Fitting a minibinder to a Fido domain-containing protein

The site on this Fido domain-containing protein is mostly helical and mixes charged, polar and nonpolar groups. A binder must cover greasy surface while compensating polar groups for the water they lose. Every structure and outcome here comes from computer prediction, with nothing measured in a laboratory.

Target sequence: MKGIRYPSLEQVERLHNRVLDVTGGEHGDLSRSNLEYVLEAVKQIGGNAGDRHAVKRKASFLLYNLISQHPFVNGNKRTAFELVKLFLRLNGYEIKAKSQETYVFLADIAAGRISLDRVEEWIATNLAENRGE

Starting binder, 64 residues: SVEDLSPEELVDFYLKEDFAQYKKEEAEAELAELGETDPEVAEEYFEANPKKYLELFKKFMKAQ

Each candidate is made from, and compared with, the incumbent, the best design so far. Target residues are labelled as such; all others are the binder's.

1. Q: What does p.Glu3Asn/p.Pro7Tyr/p.Tyr14Leu do? A: It is predicted to bind worse. In the incumbent's first helix, Pro7 rests against target Gln11, Arg14 and Leu15, and Tyr14 against target Glu82 and Lys85; loop residue Glu3 has no lasting partner. The candidate cannot be placed reliably, and no single change can be blamed.

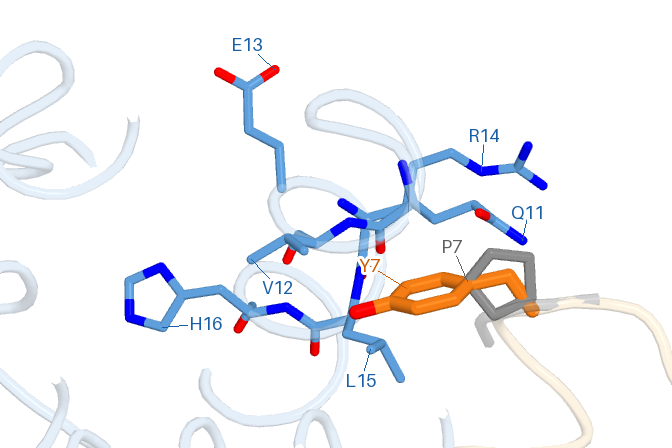
p.Pro7Tyr is overlaid on the incumbent's pose, old side chain gray and new orange, with target Gln11, Arg14 and Leu15 in blue. Dashes in these pictures mark polar contacts in a single prediction; some don't hold up in repeat predictions, and the text doesn't count them.

2. Q: What about p.Pro7Tyr alone? A: It is predicted to be harmful. The binding position becomes uncertain, perhaps because the starting arrangement has no room for an aromatic ring where compact proline sits.

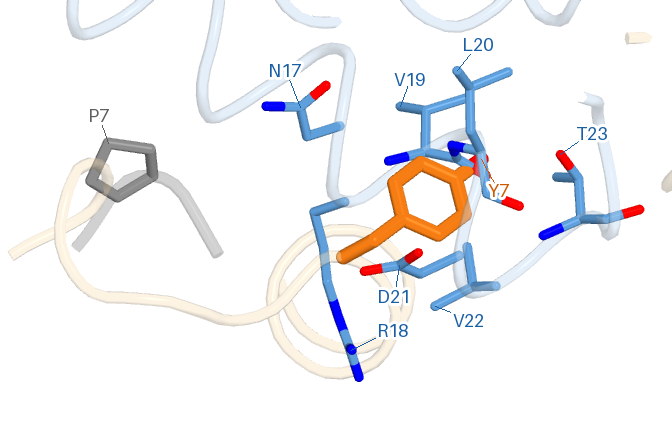
p.Pro7Tyr is overlaid on the incumbent's pose, with target Asn17 through Thr23.

3. Q: How does p.Ser6Asp/p.Val11Trp fare? A: It is a poorer predicted binder. Ser6 only grazes target Arg14, whereas Val11 nestles among target Leu15, Arg18 and Val19. Tryptophan may crowd that spot, but there is no dependable model to check.

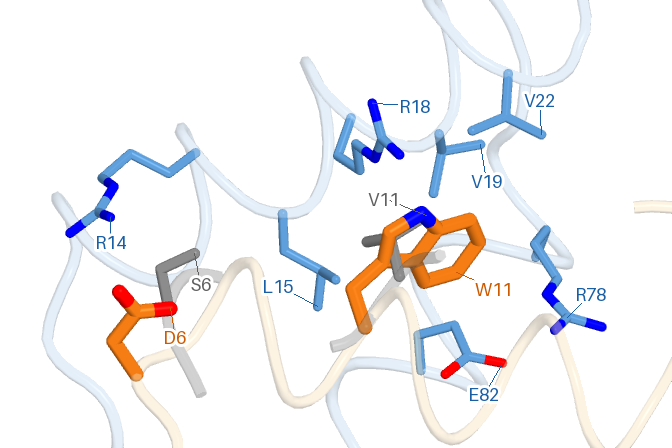
p.Ser6Asp/p.Val11Trp is shown with target Arg14, Leu15, Arg18 and Val19.

4. Q: What follows from p.Val2Tyr/p.Asp12Gln/p.Ala63Phe? A: The combination is predicted to be harmful. Beforehand, Val2 touches target Arg89, Asp12 forms a salt bridge with target Arg18, and Ala63 brushes target Tyr103. Neutral glutamine cannot keep that bridge, one possible cost, though the new arrangement is unresolved.

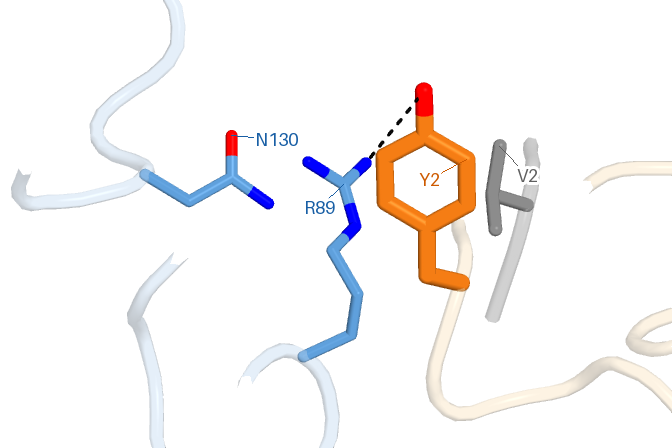
p.Val2Tyr is shown with target Arg89 and Asn130.

5. Q: And p.Glu8Lys/p.Glu25Phe/p.Gln64Met? A: This candidate is predicted to bind worse. In the incumbent, Glu8 pairs with target Arg14, Glu25 hydrogen-bonds to the backbone of target Ser99 and Gln100, and Gln64 to target Arg78. No trustworthy pose emerges; reversing one charge and replacing two polar side chains plausibly undoes these links.

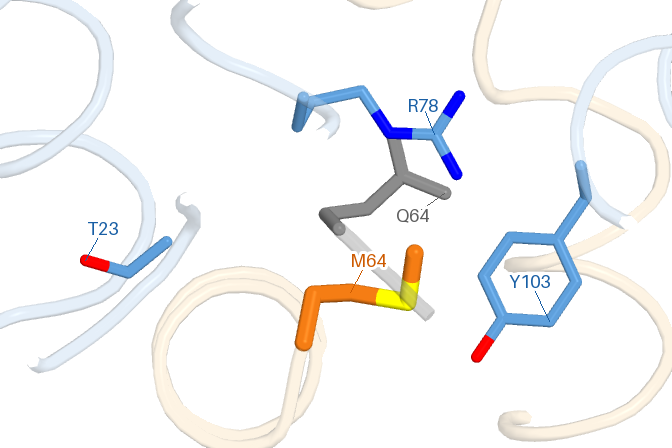
p.Gln64Met is shown with target Thr23, Arg78 and Tyr103.

6. Q: What does p.Tyr14Leu do alone? A: It is predicted to be helpful, and the candidate becomes the incumbent. Where tyrosine meets target Glu82 and Lys85, leucine settles against target Leu86, probably a better nonpolar match. The binder shifts: Glu17 gains a salt bridge to target Arg89 and Glu25 a hydrogen bond to target Ser99, while Pro7 leaves target Leu15 and Val11 leaves target Val19. Candidate 1 thus conceals a useful change.

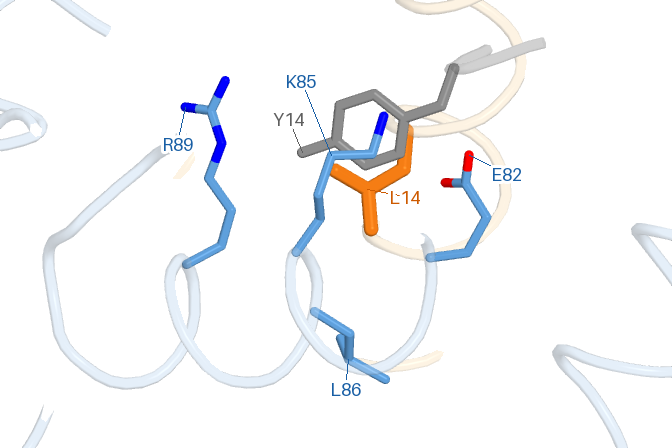
p.Tyr14Leu is shown with target Glu82, Lys85, Leu86 and Arg89.

7. Q: How does p.Glu25Gly/p.Met61Val compare? A: It is a far poorer predicted binder. The incumbent's Glu25 lies along target Lys98 and Ser99, and third-helix Met61 reaches target Val22 and Arg78. Both replacements are shorter and less suited to helices, which may explain why no convincing complex forms.

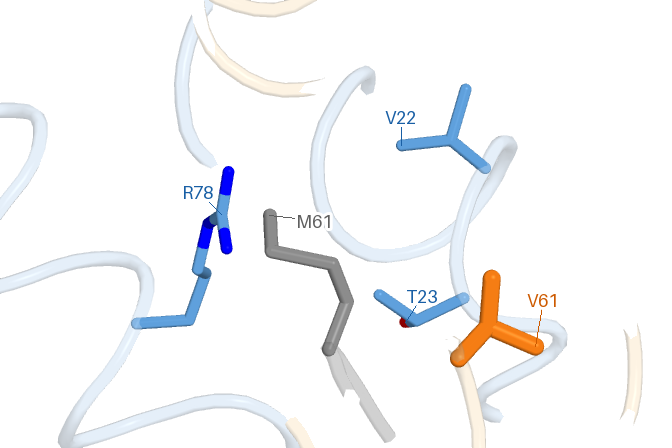
p.Met61Val is shown with target Val22, Thr23 and Arg78.

8. Q: What comes of p.Glu3Asp/p.Leu10Phe/p.Phe13Tyr? A: It is predicted to bind far worse. Phe10 keeps leucine's contact with target Leu86 and adds target Lys85 and Arg89, but Leu14 loses target Leu86. Position 13 now only skims target Arg89, and Asp3 gains merely glancing contacts. The ring at 10 may displace Leu14, although its effect is not isolated.

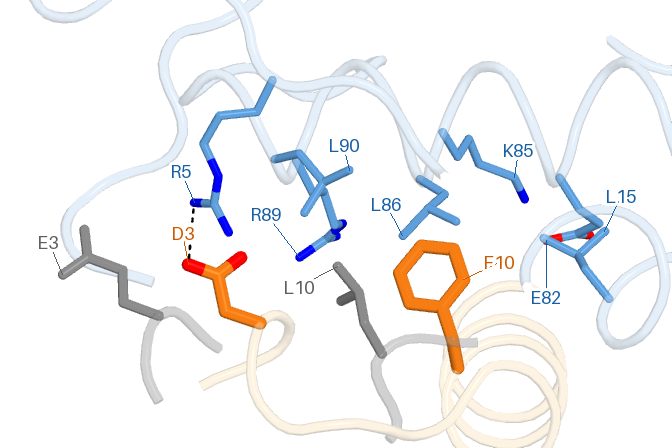
p.Glu3Asp/p.Leu10Phe is shown with target Arg5, Lys85, Leu86, Arg89 and Leu90.

9. Q: What does p.Pro7Tyr/p.Tyr22Phe/p.Lys62Gln do? A: It is predicted to bind better, and all three changes carry forward. Lys62 simply leans on target Thr23, whereas Gln62 hydrogen-bonds to that residue's backbone and touches target Gly24. Tyr7 stays on target Gln11, and position 22 remains marginal. Elsewhere Leu10 gains target Leu90 and Leu15 gains target Val19 and Val22, though Gln64 loses hydrogen bonds. Tyr7, unfavorable earlier, may suit the shifted pose or be offset by its companions.

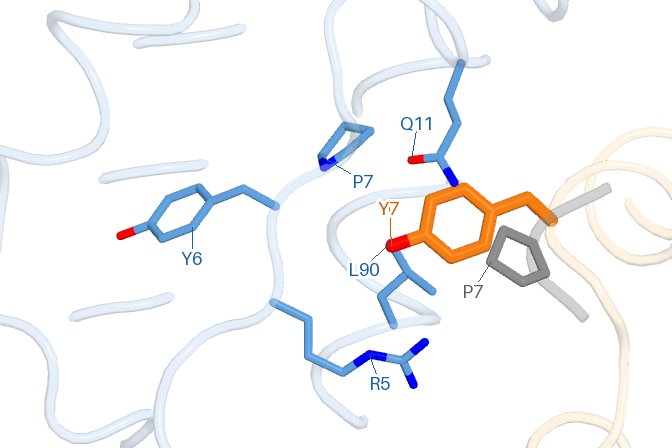
p.Pro7Tyr is shown with target Pro7, Gln11 and Leu90.

10. Q: How does p.Asp12Glu/p.Tyr45Lys fare? A: A better predicted binder results and becomes the incumbent. Glu12 keeps the salt bridge to target Arg18 and, being longer, also lies against it. Position 45, in the second helix, has no persistent target contact before or after. The added packing is a plausible cause, but neither change is tested alone.

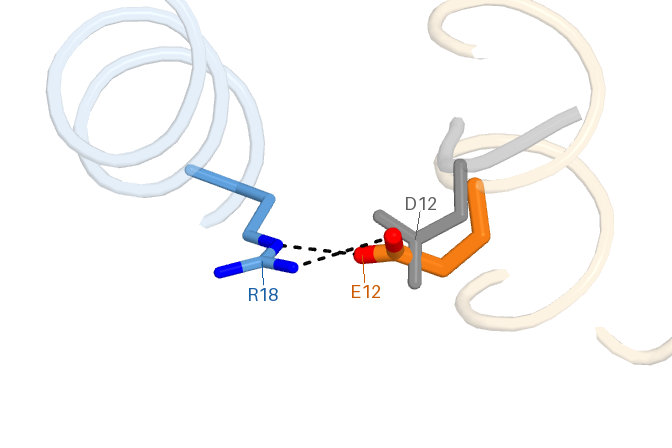
p.Asp12Glu is shown with target Arg18.

11. Q: What about p.Leu10Ala? A: It is predicted to be very harmful. Leucine spans target Leu86, Arg89 and Leu90, while alanine scarcely reaches target Leu86, presumably leaving this nonpolar patch poorly covered.

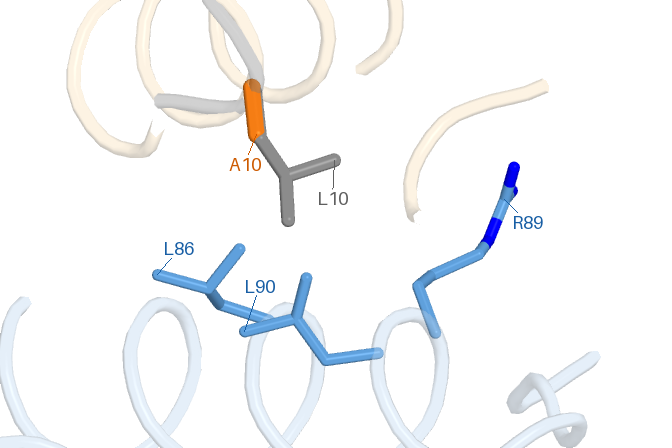
p.Leu10Ala is shown with target Leu86, Arg89 and Leu90.

12. Q: What follows from p.Gln21Asn? A: The candidate is predicted to bind far worse. Gln21 hydrogen-bonds to the backbone of target Ala97. Asparagine carries the same amide on a chain one carbon shorter and may fall short, though its placement is too uncertain to confirm this.

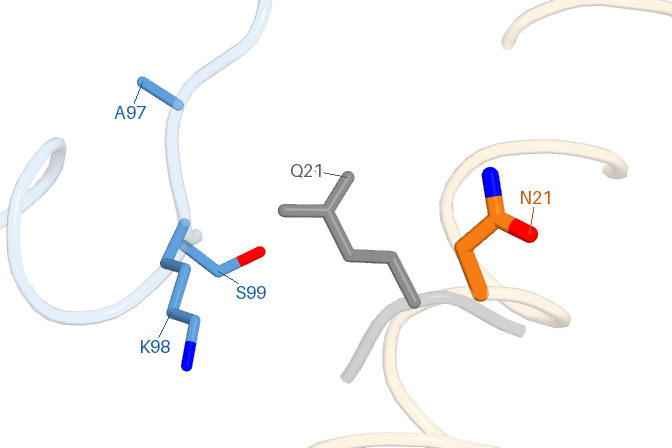
p.Gln21Asn is shown with target Ala97, Lys98 and Ser99.

13. Q: And p.Leu10Met/p.Asp18Arg/p.Gln21Leu? A: This is a much poorer predicted binder, without a reliable pose. Asp18 sits near the like-charged target Glu82 but pairs with target Lys85, a bridge arginine cannot make. Leu21 lacks the amide that binds target Ala97, and Met10 reshapes a nonpolar contact. Any of these could contribute.

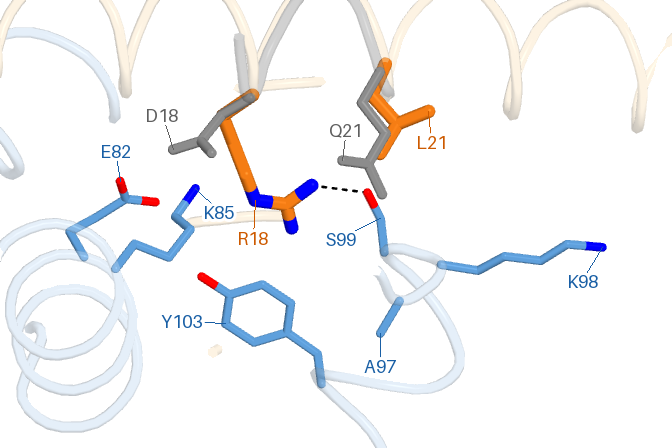
p.Asp18Arg/p.Gln21Leu is shown with target Glu82, Lys85 and Ala97.

14. Q: What does p.Leu15Phe do? A: It is predicted to be harmful. Phenylalanine retains target Val19, Val22 and Glu82 and adds target Arg18. However, Val11 loses that arginine and Phe57 loses target Thr23, suggesting that the ring gains contact at the expense of other residues.

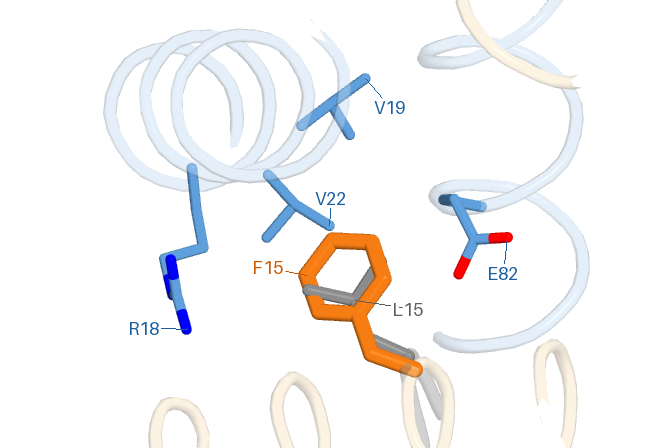
p.Leu15Phe is shown with target Arg18, Val19, Val22 and Glu82.

15. Q: How does p.Gln21Val/p.Glu25Ser/p.Gln64Glu compare? A: It is predicted to bind much worse. The incumbent's Gln21 and Glu25 hold target Ala97 through Ser99, while Gln64 lies against target Lys77, Arg78 and Tyr103. Shortening the first two may break their hydrogen bonds, but the candidate's own contacts cannot be established.

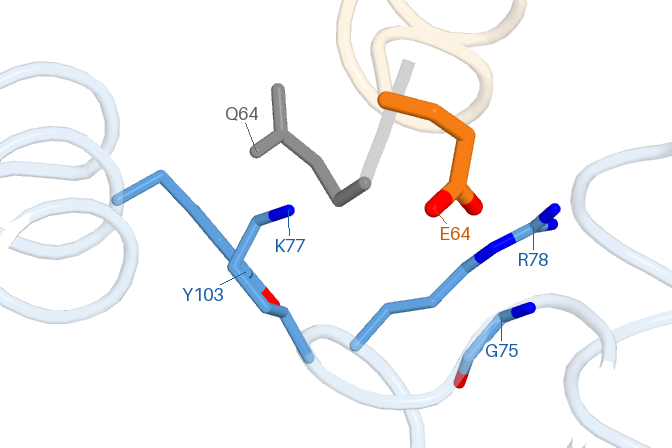
p.Gln64Glu is overlaid on the incumbent's pose, with target Lys77, Arg78 and Tyr103.

16. Q: What comes of p.Lys58Met? A: It gives a poorer predicted binder. Methionine presses on target Val22 and Thr23, which lysine only grazes, but Gln62 loses its hydrogen bond to the backbone of target Thr23. That loss may outweigh the new packing.

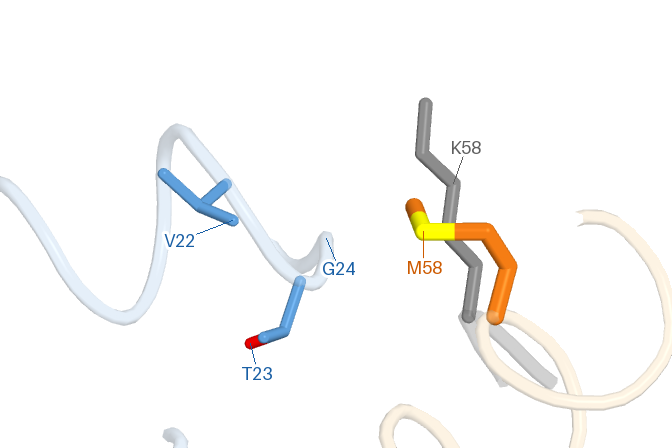
p.Lys58Met is shown with target Val22, Thr23 and Gly24.

The best design is candidate 10, carrying p.Pro7Tyr/p.Asp12Glu/p.Tyr14Leu/p.Tyr22Phe/p.Tyr45Lys/p.Lys62Gln. Its interface is confidently modelled, and it is predicted to bind far better than the start.

Final sequence: SVEDLSYEELVEFLLKEDFAQFKKEEAEAELAELGETDPEVAEEKFEANPKKYLELFKKFMQAQ

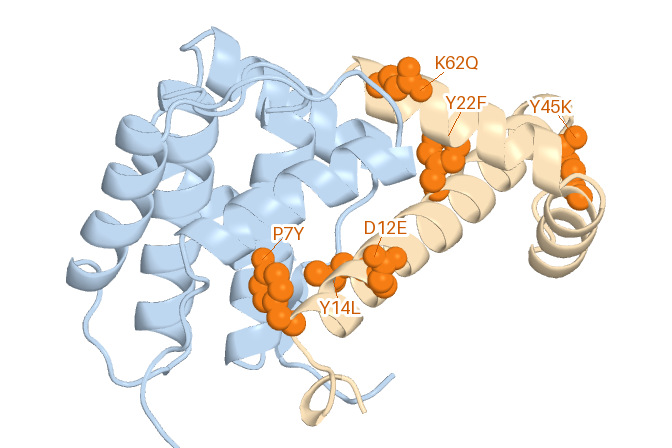
The final complex shows the target in pale blue and the binder in pale orange, with changed side chains as orange spheres.

For this target, the predictions favor a first helix with medium-sized aliphatic side chains: Leu10 and Leu14 around target Leu86, and Val11 and Leu15 along target Leu15 through Val22. Acidic Glu8, Glu12, Glu17 and Asp18 flank them, meeting target Arg14, Arg18, Arg89 and Lys85 respectively. Long polar side chains at 21, 25 and 62 reach the target's backbone, while Phe60, Met61 and Gln64 gather around target Tyr103.

Single changes argue against shortening Leu10 or Gln21, and against tyrosine at 14, phenylalanine at 15 or methionine at 58. Combined changes suggest, less firmly, keeping the interface acids and avoiding large rings at 10 and 11. Added contact at one position is worth weighing against what it disturbs elsewhere.